# Designing an antibody Fv against a bacterial TIGR02647 family protein

The target, a TIGR02647 family protein: MHLDPELIEELSLLRRISLNLTDEGIDLSSIGDPAMIAAAERLCEKGIISRPDGGQLTDRGREAVEHMKRLFNELSTPLEPI

The starting Fv: VH: EVQLQQSGPELVKPGASVKMSCKASGYTFTTYMMHWVKQKPGQGLEWIGYIEPYNGKAKYNEKFKGKATLTSDKSSSTAYMELSSLTSEDSAVYYCARGKSLAYWGQGTLVTVSA VL: DIVMTQSPATLSVTPGDRVSLSCRASQSISSMLHWYRQKSHESPRLLIKYATRLASGIPSRFSGSGSGSDFTLSINSVEPEDVGVYYCQNSYEEPLTFGSGTKLEIK

A model of the two together, with the target as the first chain:
Amino acid sequence: MHLDPELIEELSLLRRISLNLTDEGIDLSSIGDPAMIAAAERLCEKGIISRPDGGQLTDRGREAVEHMKRLFNELSTPLEPI
Amino acid sequence: EVQLQQSGPELVKPGASVKMSCKASGYTFTTYMMHWVKQKPGQGLEWIGYIEPYNGKAKYNEKFKGKATLTSDKSSSTAYMELSSLTSEDSAVYYCARGKSLAYWGQGTLVTVSA
Amino acid sequence: DIVMTQSPATLSVTPGDRVSLSCRASQSISSMLHWYRQKSHESPRLLIKYATRLASGIPSRFSGSGSGSDFTLSINSVEPEDVGVYYCQNSYEEPLTFGSGTKLEIK
């Protein structure tokens, strides 16, 4: 059983968004990769970002980024328990 | 394949309430908002509101506050709309639809309010 | 509320014609505009999302253009199955609002 390829694309884009946030919002208008353009659309459809070309993270989008960051941090944690 | 299956037609009396359902399949129910749209016979489309199944939070068109109540059940992947204090103005087809662009629609539930 | 104004109200055409349907928003809505076709006794069907993006399974004879407040749906070569009412819809801000529709007829 695999992770859904579309979910992987969405996570990748969401991580890119989280690393490049500014007070001016998100700009995805320069993305040329059709798969990433489609992923941006799906994030908008899910209410994560306000427009497919970027806009702003929504409240749900900020929660999603927080959950993603916590997950990636846990996966990067050394094997020793904290 | 995404499918939205709505409950069957309702014939109800003025002053009563009706609760209809929209059962979702083919996707993870909690990841998308579910919208509701009204269409009176021979007329256009009017947005009622949406439910966020993830947290149970609903948003309403001001025109429908007090008229419509939106809920959902994660365990059955079903969204519900209840209409209260029915009048002839509530006679319409009611659709559920998924997503910001309303890409997937149910088949509609006909509500007829008749004395 | 954002008012969506569609024109014409009715459009009578011959199969093979190229047609354009207009939708105007009462304020800028960026590209947050969707187009639907509703055939008689059916649910609406998404044709164009986000002003210009063709929805899944929709023939390439349909296209959308515009941004801001003026939008156009174009049908390159009308087919008899395209009969129905076409609605545009604002998704820029709540309440989400629909135009009153353009009825497309053959003849």
């Amino acid at each position: 059983m695999h992770l859904d390829p579309e979910l992987i694309e969405e996570l990748s884009l969401l991580r890119r968004i989280s690393l490049n946030l500014t007070d001016e919002g998100i700009d995805l208008s320069s993305i040329g990769d059709p798969a990433m353009i489609a992923a941006a659309e799906r994030l908008c459809e899910k209410g994560i970002i306000s427009r497919p070309d970027g806009g702003q993270l929504t409240d749900r989008g900020r929660e999603a980024v927080e959950h993603m960051k916590r997950l990636f941090n846990e996966l990067s944690t050394p094997l020793e328990p904290i | 394949e995404v499918q939205l299956q709505q409950s069957g037609p309702e014939l109800v009396k003025p002053g009563a309430s009706v609760k209809m359902s929209c059962k979702a399949s083919g996707y993870t129910f909690t990841t998308y908002m579910m919208h509701w749209v009204k269409q009176k016979p021979g007329q256009g489309l009017e947005w009622i509101g949406y439910i966020e199944p993830y947290n149970g939070k609903a948003k309403y068109n001001e025109k429908f506050k007090g008229k419509a109540t939106l809920t959902s059940d994660k365990s059955s992947s079903t969204a519900y709309m209840e209409l209260s204090s029915l009048t002839s103005e509530d006679s319409a087809v009611y659709y559920c639809a998924r997503g910001k662009s309303l890409a997937y629609w149910g088949q509609g539930t006909l509500v007829t309010v008749s004395a | 509320d954002i008012v969506m104004t569609q024109s014409p109200a009715t459009l009578s055409v011959t199969p093979g014609d190229r047609v354009s349907l207009s939708c105007r928003a009462s304020q800028s809505i960026s590209s947050m505009l969707h187009w639907y076709r509703q055939k008689s006794h059916e649910s609406p069907r998404l044709l164009i999302k986000y002003a210009t993006r063709l929805a899944s399974g929709i023939p390439s004879r349909f296209s959308g253009s515009g941004s801001g407040s003026d939008f156009t749906l174009s049908i390159n070569s009308v087919e008899p199955e395209d009969v129905g009412v076409y609605y545009c819809q604002n998704s820029y801000e709540e309440p989400l609002t629909f135009g009153s529709g353009t009825k497309l007829e053959i003849k």

The site combines helical target residues (I37, E41, C44, E45, K46, R60, E63, H67) with loop residues (G47, S50, R51, P52). Binder residues carry the prefix HC (heavy chain) or LC (light chain), and unprefixed residues belong to the target. Numbering runs sequentially along each chain.

Each round tests substitutions on the template, the best design so far. All structures and effects on binding are computed predictions, not measurements.

## Round 1

Problem: What happens with HC Y54K, HC S101R and LC Y50K?

Solution: Predicted binding is weaker. In the template, HC S101 (CDR-H3) and LC Y50 (CDR-L2) hydrogen-bond to E45, and the tyrosine lies against E41, C44, E45 and P52. HC Y54 only grazes R60 and E63. The variant cannot be placed reliably, perhaps because long, charged side chains fit poorly around E45.

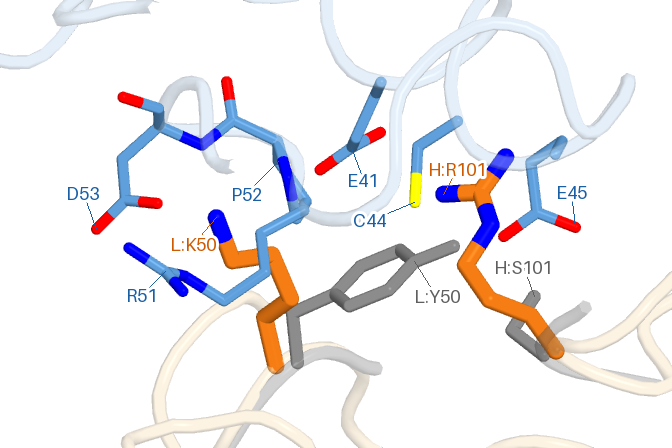
LC Y50K and HC S101R overlaid on the template's pose near E41, E45 and P52, with old side chains gray, new ones orange and target residues blue. Here and below, any dashes link polar atoms that lie close in one sampled model; the text counts only contacts that most of the models share.

## Round 2

Problem: How do LC S30G and LC Y50R fare?

Solution: They come out behind in the prediction, with an uncertain pose. LC S30 in CDR-L1 hardly reaches R51, so losing the broad aromatic surface of LC Y50 is the likelier cause.

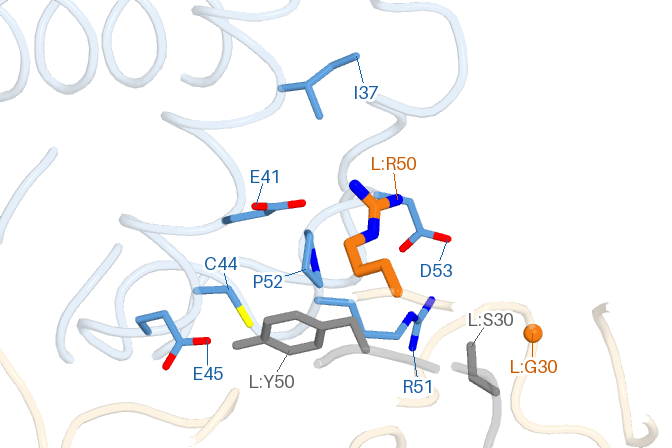
LC Y50R and LC S30G beside E41, E45, R51 and P52.

## Round 3

Problem: What follows from HC L102G in CDR-H3, with LC E94P and LC L96P in CDR-L3?

Solution: The predicted effect is negative, and no clear binding mode emerges. None of the replaced residues touches the target consistently, so contacts do not explain this. Glycine and proline may alter the loops' shapes.

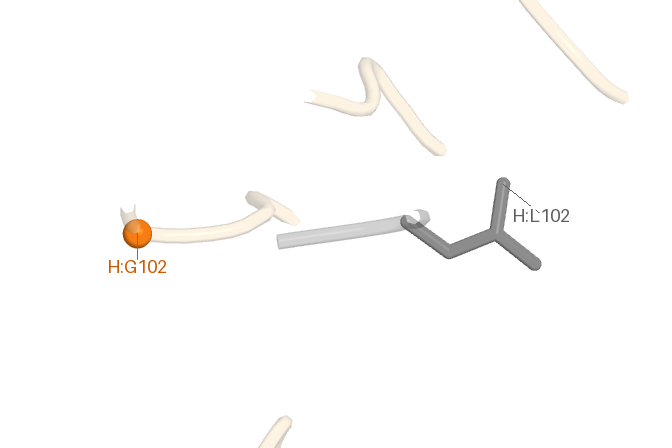
HC L102G overlaid on the template's pose, with no target residue near enough to draw.

## Round 4

Problem: How do LC S30H and LC Y50F fare?

Solution: The pair comes out ahead in the prediction and becomes the template. Histidine rests against R51, which serine only brushes. Phenylalanine keeps the packing against E41, C44, E45 and P52 but has no hydroxyl to bond with E45. The added R51 contact plausibly outweighs that loss.

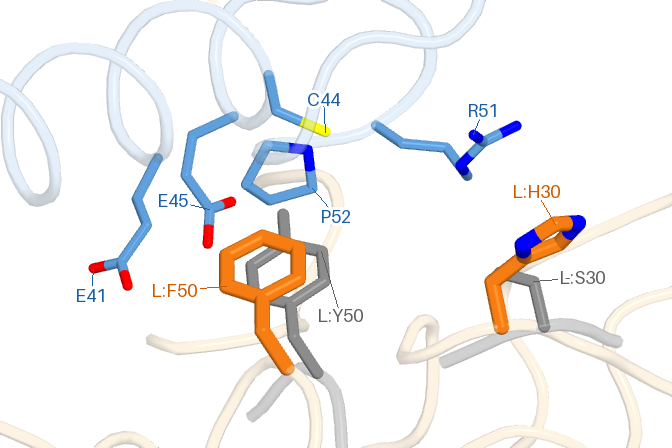
LC Y50F and LC S30H with E41, C44, E45, R51 and P52.

## Round 5

Problem: What do HC K100T, LC F50Y and LC L96P do together?

Solution: They are predicted to stabilize the complex, and all are carried forward. In CDR-H3, threonine keeps lysine's contacts with C44 and E45, adding a hydrogen bond to the C44 backbone and a backbone-to-backbone bond with E45. Its short side chain may let the loop sit closer. LC Y50 regains its E45 hydrogen bond, while LC P96 makes no lasting contact. The credit cannot be divided among them.

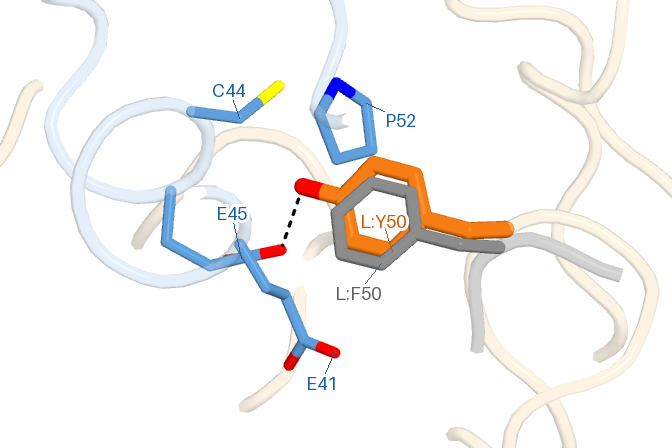
LC F50Y beside E41, C44, E45 and P52.

## Round 6

Problem: What is the effect of HC T31V and HC S101H?

Solution: Predicted binding is much weaker, and the pose is unresolved. In the template, HC T31 (CDR-H1) leans on K46 and bonds to R60 through its backbone. Valine could in principle do both, so suspicion falls on histidine, which may be too bulky to replace serine against E45.

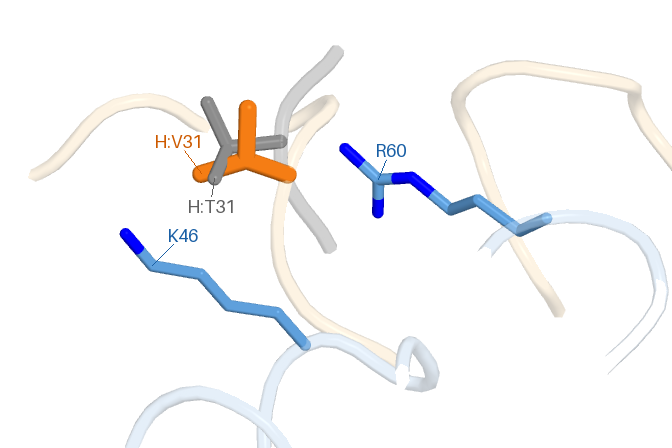
HC T31V near K46 and R60.

## Round 7

Problem: How does the design respond to HC M33Q and LC M32L?

Solution: It falls far behind in the prediction, without a dependable pose. The template's HC M33 (CDR-H1) covers G47, and LC M32 (CDR-L1) lies against R51. Flexible, nonpolar methionine may follow these surfaces better than polar glutamine or branched leucine.

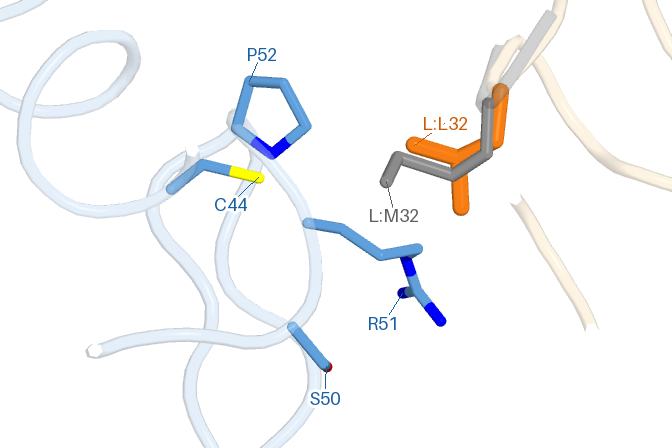
LC M32L near C44, S50, R51 and P52.

## Round 8

Problem: What comes of HC T31D, LC I29V and LC S31N?

Solution: Predicted binding is essentially unchanged, so the template stays. Aspartate keeps threonine's contacts and adds a salt bridge to K46. LC V29 makes no steady contact, LC N31 newly skims R51, P52 and D53, and LC M32 gains packing against C44. The contacts do not explain why these additions bring no benefit.

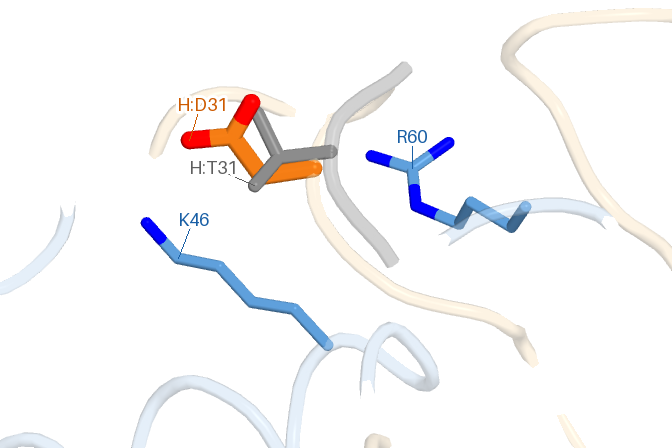
HC T31D beside K46 and R60.

## Round 9

Problem: What happens with LC H30E and LC M32W?

Solution: The predicted effect is strongly negative, and the Fv has no convincing placement. Both template residues pack against R51. Glutamate could complement that arginine's charge, but tryptophan may crowd the spot, or the histidine ring may be missed.

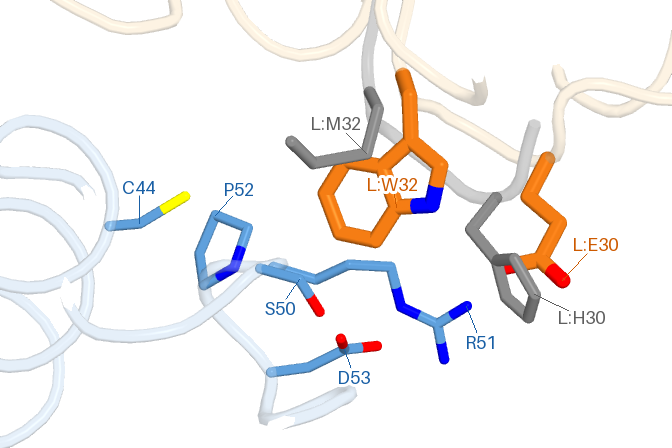
LC M32W and LC H30E near S50, R51, P52 and D53.

## Round 10

Problem: What do LC M32V and LC R53M do?

Solution: They are predicted to destabilize the complex greatly, leaving its arrangement uncertain. Methionine cannot reproduce the salt bridge from LC R53 (CDR-L2) to E41, and valine may be too short to reach R51.

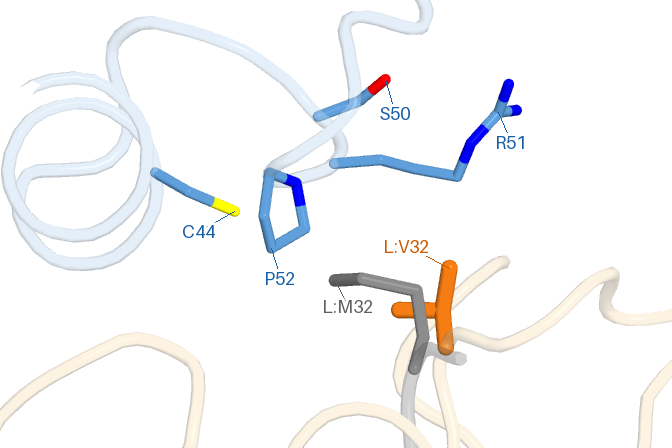
LC M32V with C44, S50, R51 and P52.

## Round 11

Problem: How do HC T31S, HC T100I and LC Y50W compare with the template?

Solution: They come out far behind in the prediction, with no trustworthy pose. Isoleucine lacks the hydroxyl that HC T100 offers the C44 backbone. Tryptophan is larger than tyrosine and lacks its hydroxyl for E45, while serine offers K46 less surface. Any of these could contribute.

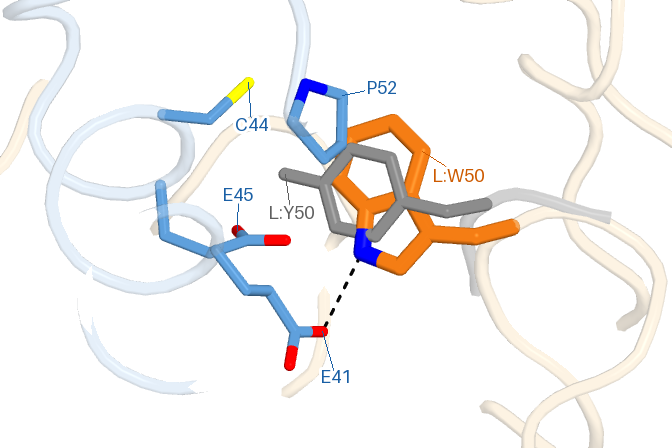
LC Y50W beside E41, C44, E45 and P52.

## Round 12

Problem: What follows from HC T100F, HC S101A and LC H30S?

Solution: Predicted binding is far weaker. HC F100 loses threonine's hydrogen bonds and merely brushes E45, and HC A101 keeps only its backbone bond to E45. LC S30 leaves R51 and just reaches D53. Although LC M32 gains contact with P52, LC Y50 stops packing against C44 and E45, suggesting that the center of the interface loosens.

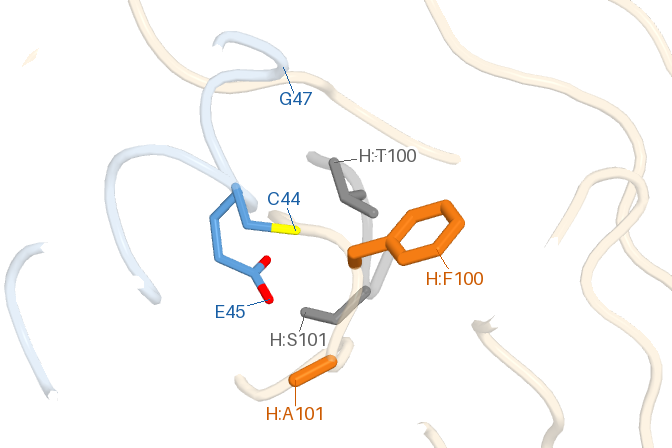
HC T100F and HC S101A near C44, E45 and G47.

## Round 13

Problem: What is the effect of LC H30N and LC Y50W?

Solution: The predicted effect is sharply negative, and the pose is in doubt. Asparagine offers R51 no ring, and tryptophan may overfill tyrosine's place beside C44 and E45. Both variants carrying LC W50 fare badly, though neither isolates it.

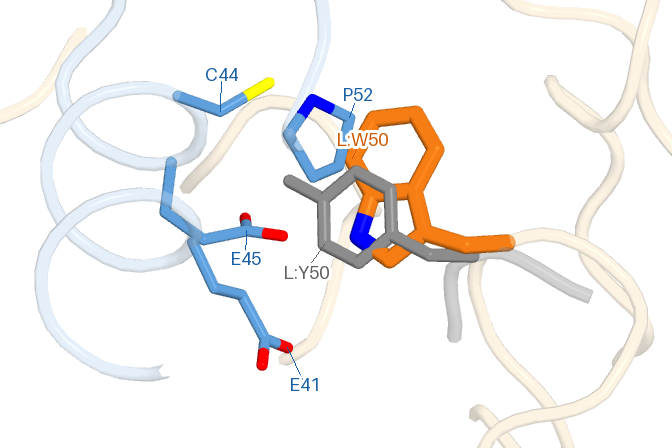
LC Y50W with E41, C44, E45 and P52.

## Round 14

Problem: How does the design respond to HC Y32R and HC M33R in CDR-H1?

Solution: The pair is predicted to destabilize the complex severely, and no reliable structure results. In the template, HC Y32 rests on E45 and K46, and HC M33 on G47. The arginines probably disrupt this packing and bring positive charge too near K46.

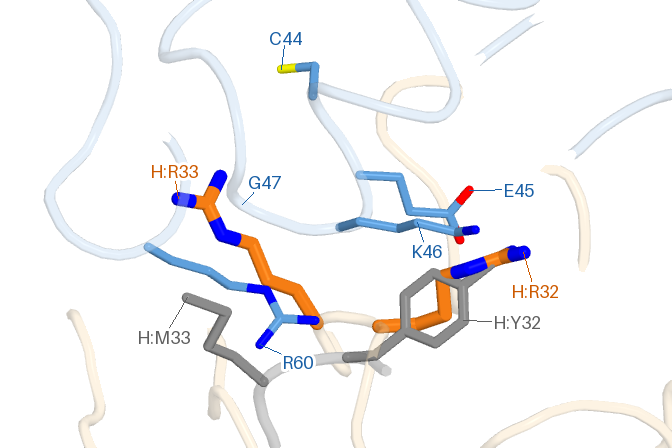
HC Y32R and HC M33R near E45, K46, G47 and R60.

## Round 15

Problem: What comes of HC T31D and LC Y92D?

Solution: Predicted binding is stronger, and both substitutions enter the template. HC D31 again forms a salt bridge with K46 and keeps the backbone bond to R60. In CDR-L3, LC D92 only grazes R51, where tyrosine packs against it. Negative charge plausibly suits both basic target residues, but given round 8, HC T31D alone cannot take the credit.

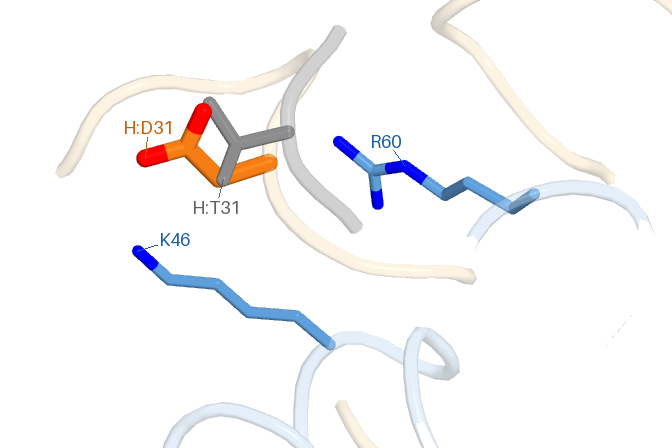
HC T31D with K46 and R60.

## Round 16

Problem: What happens with HC D31T and HC T100E?

Solution: This variant lands far behind in the prediction. The K46 salt bridge disappears. HC E100 still packs against C44 and E45 and keeps a backbone bond to E45, but loses the bonds to both residues' backbones. Its charge may also repel E45. Elsewhere, LC K49 stops packing against E41, and LC R53 shifts its packing from P52 to E41.

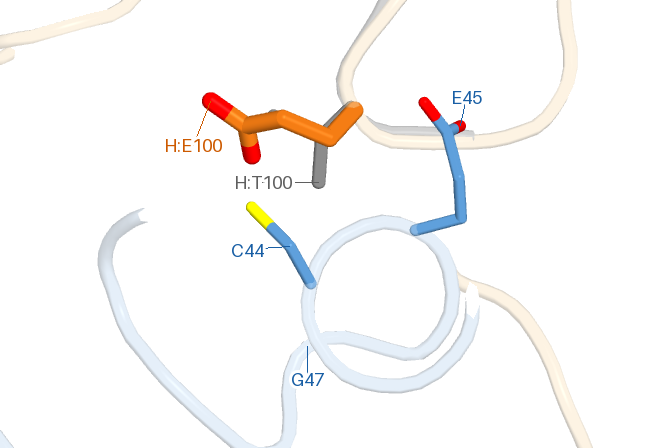
HC T100E beside C44, E45 and G47.

## What this target wants

The best design comes from round 15 and is far ahead of the start in the prediction. It carries HC T31D, HC K100T, LC S30H, LC Y92D and LC L96P.

Its sequence: VH: EVQLQQSGPELVKPGASVKMSCKASGYTFTDYMMHWVKQKPGQGLEWIGYIEPYNGKAKYNEKFKGKATLTSDKSSSTAYMELSSLTSEDSAVYYCARGTSLAYWGQGTLVTVSA VL: DIVMTQSPATLSVTPGDRVSLSCRASQSIHSMLHWYRQKSHESPRLLIKYATRLASGIPSRFSGSGSGSDFTLSINSVEPEDVGVYYCQNSDEEPPTFGSGTKLEIK

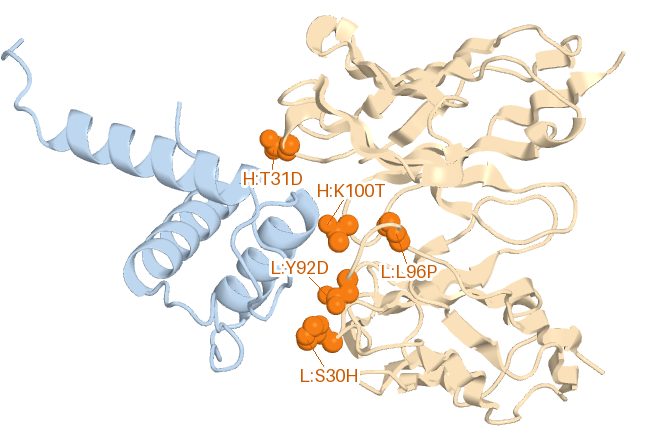
The whole final complex, with the target pale blue, the binder pale orange and side chains that differ from the start as orange spheres.

The predictions favor an interface centered on C44 and E45, held by the small hydroxyl-bearing HC T100 and HC S101 and the ring of LC Y50, where phenylalanine also appears tolerated. Around this center they favor complementary charges: framework residue LC K49 and nearby LC R53 against E41, and HC D31 against K46. The backbones of HC T30 and HC D31 bond to R60, aromatic HC Y32 covers E45 and K46, and the ring of LC H30 and flexible LC M32 pack against R51.

The predictions disfavor designs with bulky or acidic replacements for HC T100, any tested replacement for HC S101 or LC M32, a basic residue or tryptophan in place of LC Y50, or arginines replacing HC Y32 and HC M33. Because every round combines substitutions, these preferences at single positions remain inferences.